Mutations in a minibinder against a Streptomyces DinB family protein

The binder covered a surface of the DinB family protein made up of aromatic and aliphatic helix side chains, an acidic stretch and a neighbouring loop.

Target sequence: MRRHDIGTGTPPLQADERTALIGWLDLQRQILRWKCEGLSDEDAHRSVVPTSPVMTMAGLISHMRWTEHMWLEVLFLGGDEKQNPSFDESSEDADWHTDGRPLAELLVEYEAQCARSNEIVAAASPDDVGRHPGFRSGSANLRWMLIHLVEETGRHAGHADIVRELLDGTKGYY

Starting binder, 64 residues: MSFALVRARIFDEDGELVLTRYTFILVPDDPTHDELLDLFLDADPDINPDDYEDDGFEFKVARQ

Predicted starting complex, target first:
Amino acid sequence: MRRHDIGTGTPPLQADERTALIGWLDLQRQILRWKCEGLSDEDAHRSVVPTSPVMTMAGLISHMRWTEHMWLEVLFLGGDEKQNPSFDESSEDADWHTDGRPLAELLVEYEAQCARSNEIVAAASPDDVGRHPGFRSGSANLRWMLIHLVEETGRHAGHADIVRELLDGTKGYY
Amino acid sequence: MSFALVRARIFDEDGELVLTRYTFILVPDDPTHDELLDLFLDADPDINPDDYEDDGFEFKVARQ
């Protein structure tokens, strides 16, 4: 039986804006990681949605790592896009491709990105705008980016729910 | 349709990269170059389309 006490990531009921936003994002991250528990590497890379073959459990983890990197390291801090496969012209879905790598390694990389994301957020104001010179000035501040990351991580957690159910019948969490 | 970060790389008539821009927009599933150009120019008011040739724009769509 699944429970809502999946750790310290439960959002505080009363918090300032930054704490509330990162708390809700962290909850979505925890749900996504929880859907990977007990999953073999074979199943993590198994394609079970025929019209979205890249959307495997491993692919979802990789995609969310690179989505956080895109928004917070590249667009918010003004960092270099070269590391991020989302900008790879050779493949539309390169950020979903995991080359069969063990799920545990993908999760370590995702957790490292989440920790780096948290450091970036802790050092900034929600009102600060992205610093990348190619990013349209004034169109997104950190507040907007965090709300978007909550939305997207939650949406992909819902995709993970479906993928996990199709893999082994596990249902109904959150 | 899905939301995407669209990167535009803009080249001059000599083939030199002169500008790189990122815009968050709603994009059709298999957009043509003309569709991406129209969407990008509508979303980025700082780009004057008269300064560039249409075929000087290269797009990468990073879907969310």
């Amino acid at each position: 039986m699944r429970r809502h006490d999946i750790g310290t990531g439960t959002p505080p009921l009363q918090a300032d804006e930054r704490t509330a936003l990162i708390g809700w994002l962290d909850l979505q991250r925890q749900i996504l990681r929880w859907k990977c528990e007990g999953l073999s590497d074979e199943d993590a890379h198994r394609s079970v949605v025929p019209t979205s073959p890249v959307m495997t459990m491993a692919g979802l983890i990789s995609h969310m790592r690179w989505t956080e990197h895109m928004w917070l390291e590249v667009l918010f801090l003004g960092g270099d896009e070269k590391q991020n496969p989302s900008f790879d012209e050779s493949s539309e879905d390169a950020d979903w491709h995991t080359d069969g790598r063990p799920l545990a390694e993908l999760l370590v990389e995702y957790e490292a990105q989440c920790a780096r994301s948290n450091e970036i957020v802790a050092a900034a104001s929600p009102d600060d705008v992205g610093r990348h010179p190619g990013f349209r000035s004034g169109s997104a501040n950190l507040r907007w980016m965090l709300i978007h990351l909550v939305e997207e991580t939650g949406r992909h957690a819902g995709h993970a729910d479906i993928v996990r159910e199709l893999l082994d019948g596990t249902k109904g969490y959150y | 349709m899905s939301f995407a970060l669209v990167r535009a790389r803009i080249f001059d008539e000599d083939g030199e990269l002169v500008l790189t821009r990122y815009t968050f927009i709603l994009v059709p599933d298999d957009p043509t170059h003309d569709e991406l150009l129209d969407l990008f120019l509508d979303a980025d008011p700082d780009i004057n389309p008269d300064d560039y040739e249409d075929d000087g724009f290269e797009f990468k769509v990073a879907r969310q």

All structures and changes in binding were predicted by computation, and none was confirmed by measurement. Every mutation below refers to the binder, and each mutant was compared with the running best, initially the starting design.

1. The Y22W + K60D mutant was predicted to bind less tightly than the running best. In binder strand 2, tryptophan lost tyrosine's hydrogen bond to target Glu81 and its packing on Leu75. In strand 3, aspartate gave up lysine's contacts with target Phe87, Asp88 and Ser91. Either loss could have been responsible.

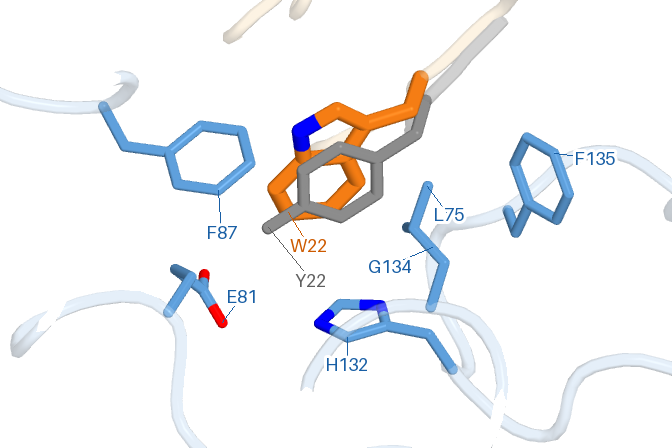
Y22W beside target Leu75, Glu81 and Phe87, with the old side chain gray, the new one orange and target residues blue. Each close-up shows one of several predicted models, with close polar atoms joined by dashes; the description keeps to bonds found in a majority of the models.

2. The L5A + F24M + E58N + A62M mutations reduced predicted affinity. Binder Leu5, in strand 1, had packed against target Met70, Trp71, Leu75 and Phe87, whereas the short alanine made no lasting contact. Binder Met24 lost target His148. These losses probably outweighed the new packing by binder Met62.

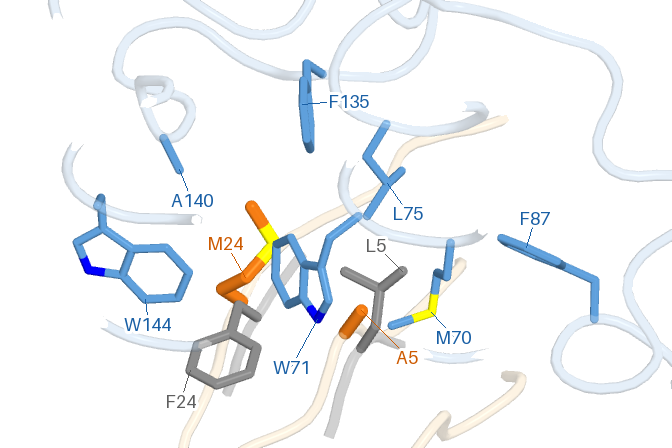
F24M and L5A with target Met70, Trp71, Leu75 and Trp144.

3. With F24Y, the binder was expected to bind about as strongly as before. Both rings packed from strand 2 against target Trp71, Trp144 and His148, so the added hydroxyl apparently mattered little. The mutation was not kept.

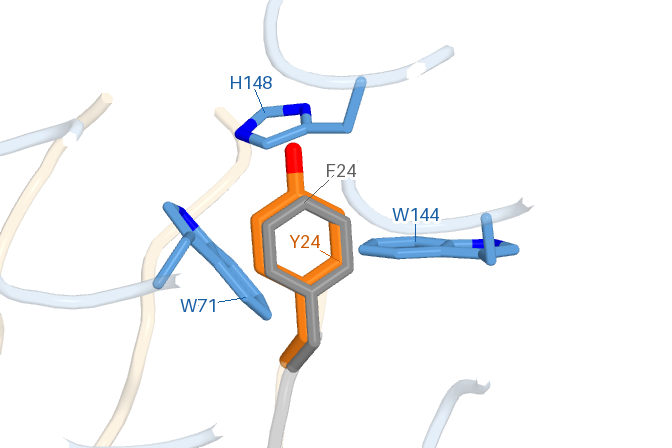
F24Y with target Trp71, Trp144 and His148.

4. The L5M + T23S + F24Y + Q64E mutant was predicted to bind more tightly and became the running best. Binder Met5 and Tyr24 preserved the earlier packing, and Ser23 only grazed the target. At the binder's C-terminus, Glu64 traded glutamine's hydrogen bonds for a salt bridge with target Arg155, despite the nearby acidic Glu151 and Glu152. That pairing may have helped, but no single mutation could be credited.

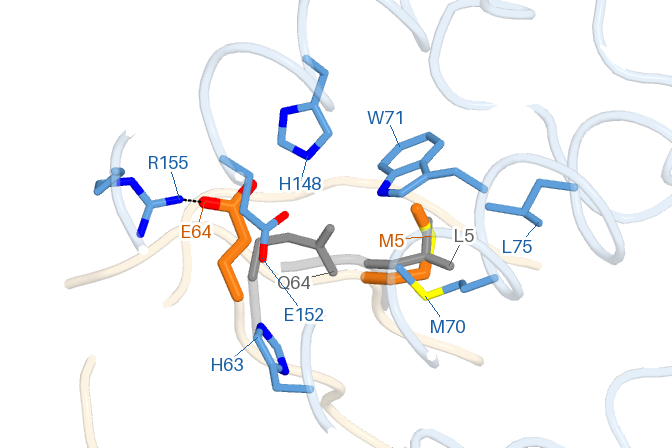
Q64E and L5M with target Met70, Trp71, Glu152 and Arg155.

5. The E58K + A62Y mutations greatly reduced predicted affinity. In strand 3, binder Lys58 removed a like-charge approach to target Glu89 but found no stable partner. Binder Tyr62 reached target Phe87, while binder Met5 lost target Met70, Leu75 and Phe87, suggesting that the bulky ring displaced its neighbour.

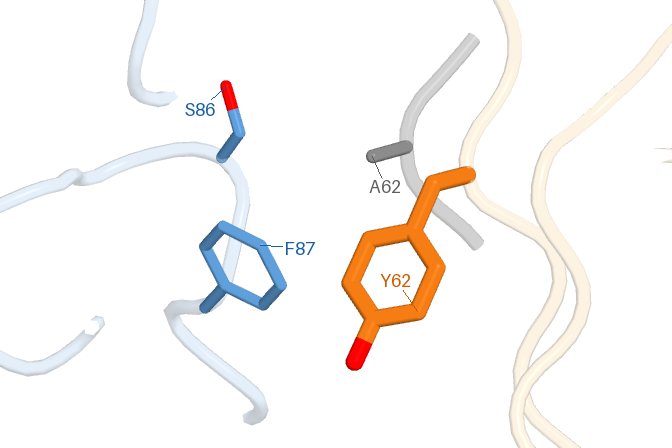
A62Y with target Ser86 and Phe87.

6. With R9E + E64P, the binder was expected to bind less strongly. In strand 1, binder Arg9 had formed salt bridges with target Glu81 and Glu89; glutamate instead set like charge beside Glu89. Binder Pro64 retained only a backbone hydrogen bond to target Arg155 and packing on Glu152. Both changes plausibly worsened the charge match.

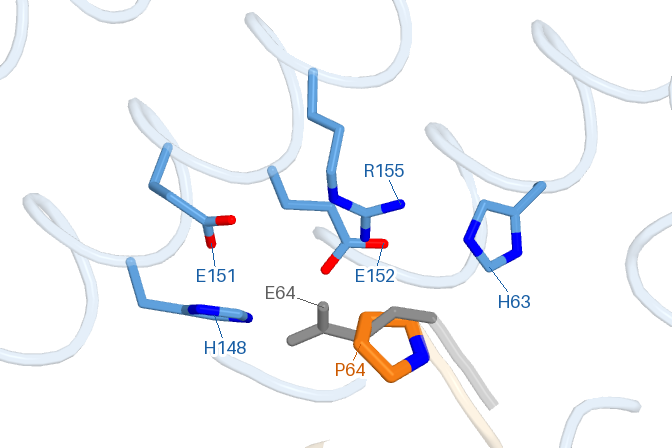
E64P with target Glu152 and Arg155.

7. On its own, M5N gave a mutant predicted to bind far less tightly. Of methionine's target partners, Met70, Trp71, Leu75 and Phe87, asparagine kept only Trp71. A short polar amide appeared poorly suited to this hydrophobic patch.

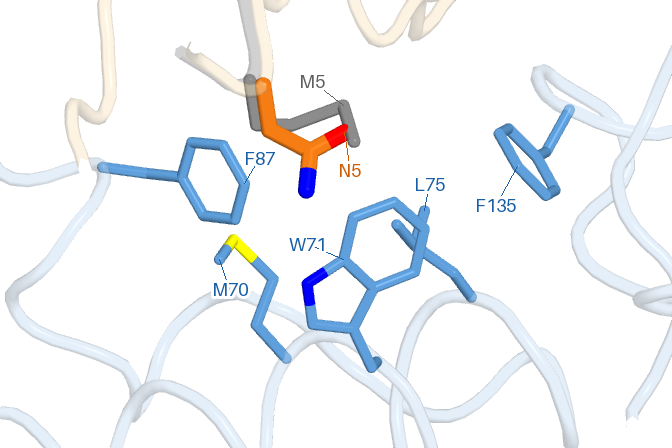
M5N with target Met70, Trp71, Leu75 and Phe87.

8. The R9M + K60R mutations lowered predicted affinity. Binder Met9 made no persistent contact. Binder Arg60 formed a salt bridge with target Glu89 but lacked lysine's hydrogen bonds to the backbone of target Ser91 and Glu92. The new ion pair apparently did not offset the combined losses.

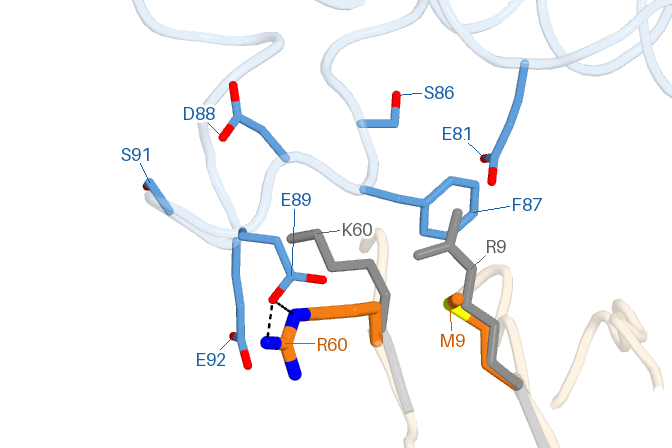
K60R and R9M with target Glu81, Glu89, Ser91 and Glu92.

9. With D46R, the binder was expected to bind much less strongly. Aspartate in this binder loop had only brushed target Arg136; arginine packed on target Ser137, and binder Lys60 lost target Asp88. Positive charge near target Arg136 may have been unfavourable, although the contacts did not explain so large a drop.

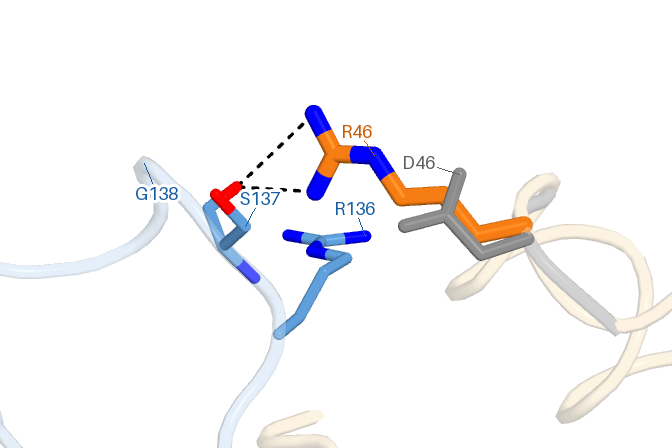
D46R with target Arg136, Ser137 and Gly138.

10. The K60R + E64F mutant was predicted to bind far less tightly. Binder Arg60 again lacked the hydrogen bonds to target Ser91 and Glu92. Binder Phe64 gained packing on target Thr67 and Trp71 but gave up the salt bridge to Arg155. The added hydrophobic contact seemed a poor exchange for these polar interactions.

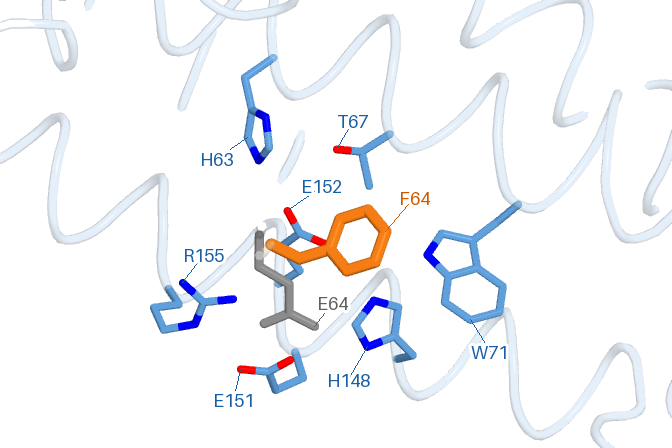
E64F with target Thr67, Trp71, Glu152 and Arg155.

11. The R9Y + Y22H + Y24F + D44E mutations sharply reduced predicted affinity. The mutant could not be placed reliably on the target, so its contacts were unknown. Replacing binder Tyr22, which had packed on target Leu75, Phe87 and His132, was one possible cause among several.

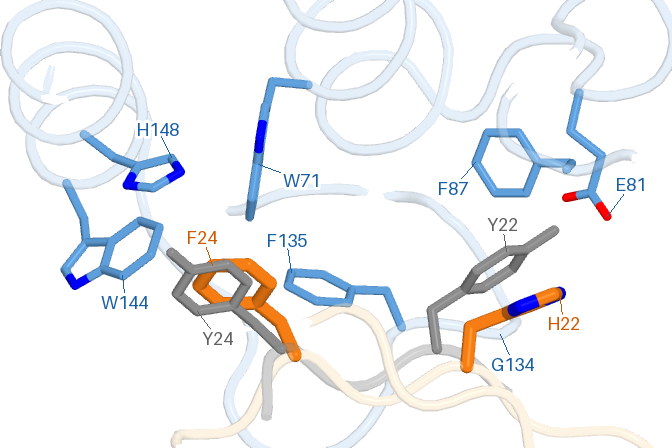
Y22H and Y24F with target Trp71, Glu81, Phe87 and Trp144.

12. With Y24F, the binder was expected to bind about as strongly, and tyrosine was retained. Packing on target Trp71, Trp144 and His148 persisted, again suggesting that the ring mattered more than the hydroxyl.

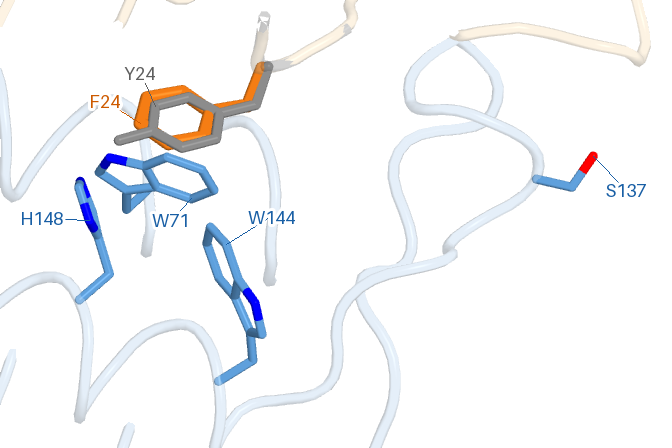
Y24F with target Trp71, Trp144 and His148.

13. The Y22Q + E58N + R63Y + E64Y mutant was predicted to bind far less tightly. Its binding orientation was too uncertain to interpret. It lacked both the ring of binder Tyr22 and the charge that had paired binder Glu64 with target Arg155, but the four mutations could not be separated.

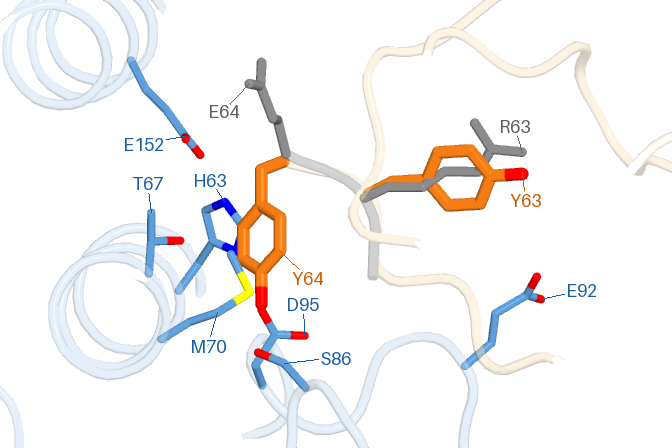
E64Y and R63Y laid onto the earlier design's pose, with target His63, Thr67 and Glu152.

14. The D46H mutation reduced predicted affinity. Histidine made no stable contact, and binder Lys60 lost target Asp88 and Glu92, although binder Ser23 and Ala43 gained contacts with target Arg136. As with D46R, removing negative charge near that arginine may have been costly.

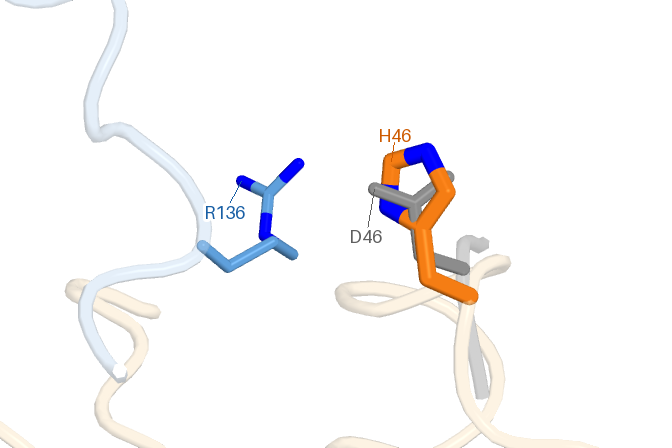
D46H with target Arg136.

15. With R9Y + A43E, the binder was expected to bind much less strongly. Binder Tyr9 merely skimmed target Glu89, leaving arginine's salt bridges unreplaced. In the binder helix, Glu43 was as marginal to target Ser137 as alanine had been. Binder Tyr22 and Lys60 also lost some contacts, and the cause remained uncertain.

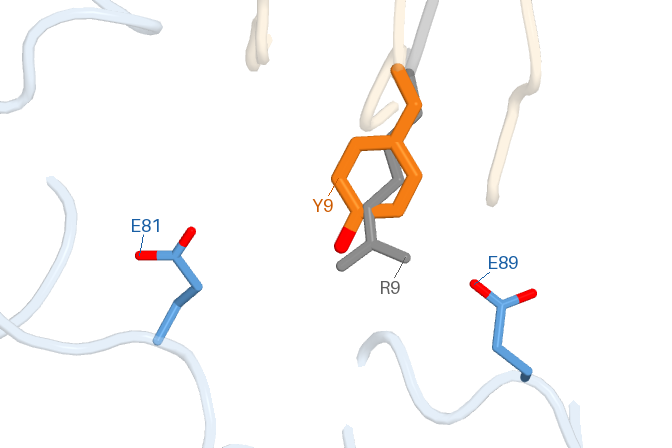
R9Y with target Glu81 and Glu89.

16. The R9N + E58R mutant was predicted to bind more tightly and became the running best. Binder Asn9 gave up arginine's salt bridges, but binder Arg58 turned a like-charge approach to target Glu89 into a salt bridge. The positive charge had effectively moved from strand 1 to strand 3, which may explain why losing Arg9 was tolerated here.

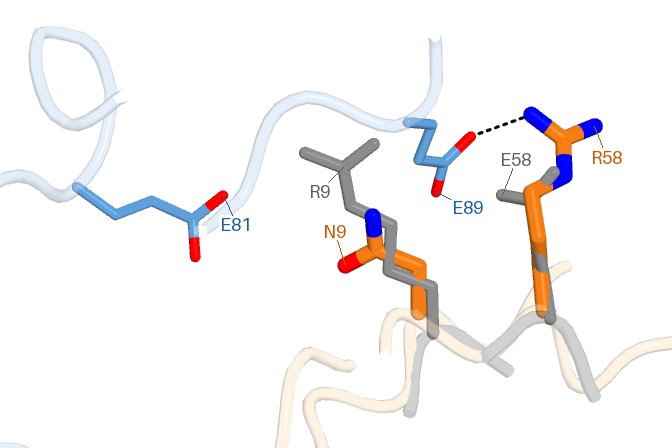
R9N and E58R with target Glu81 and Glu89.

17. The A62V mutation enhanced predicted affinity and was carried forward. Alanine had packed on target Ser86; valine also reached Phe87, and binder Lys60 gained hydrogen bonds to the backbone of target Asp88 and Ser91. Larger residues had reached Phe87 in less favourable combinations, so valine's compact fit probably mattered.

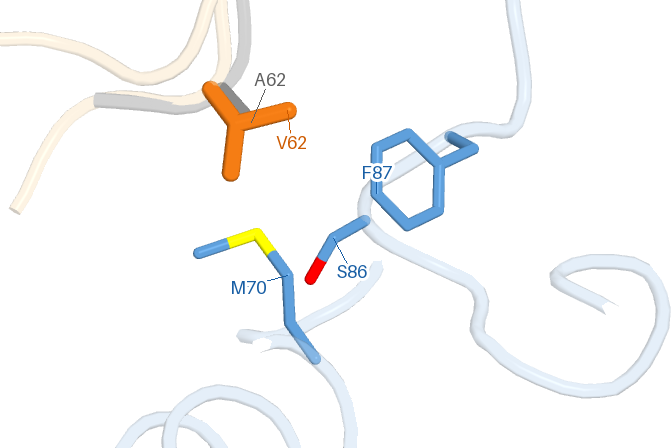
A62V with target Met70, Ser86 and Phe87.

18. With R7P + V62I, the binder was expected to bind much less strongly. Binder Pro7 lost arginine's salt bridges to target Glu81 and Glu89 and its hydrogen bond to the Phe87 backbone; proline may also have distorted strand 1. Binder Ile62 added target Met70, while binder Lys60 lost packing on target Phe87 and Asp88. The proline was the likelier cause, but was not tested alone.

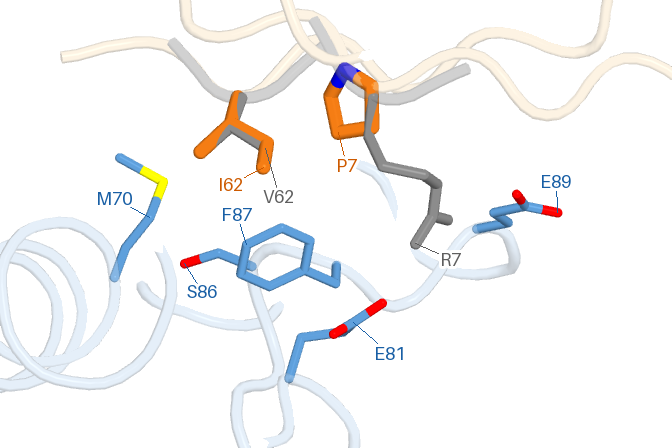
V62I and R7P with target Met70, Glu81, Phe87 and Glu89.

The best design overall was mutant 17, which carried L5M + R9N + T23S + F24Y + E58R + A62V + Q64E. It was predicted to bind far more tightly than the starting design, with a confidently modelled interface.

Final binder: MSFAMVRANIFDEDGELVLTRYSYILVPDDPTHDELLDLFLDADPDINPDDYEDDGFRFKVVRE

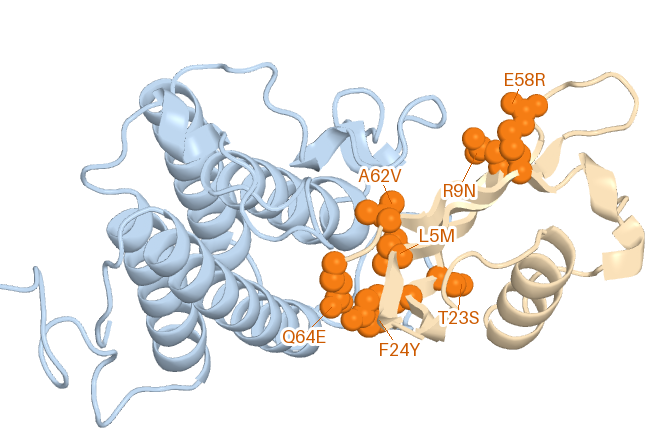
The final complex, with the target pale blue, the binder pale orange and side chains that differ from the start as orange spheres.

The predictions favoured a hydrophobic centre: methionine or leucine at binder position 5 against target Met70, Trp71 and Leu75, tyrosine at 22 between target Phe87 and His132, either phenylalanine or tyrosine at 24 against target Trp144 and His148, and a compact valine at 62. The target's acidic stretch, from Glu81 to Glu92, was best met by binder Arg7, Lys60 and a further arginine, at 58 in the best design. Acidic residues were favoured at binder position 46, near target Arg136, and at 64, beside target Arg155.

The clearest changes to avoid were a short polar residue at binder position 5 and replacement of binder Asp46 by arginine or histidine. On evidence from combined mutations only, the predictions also disfavoured proline at 7, bulky residues at 62, replacing binder Tyr22, Lys60 or Glu64, and removing binder Arg9 without another well-placed positive charge.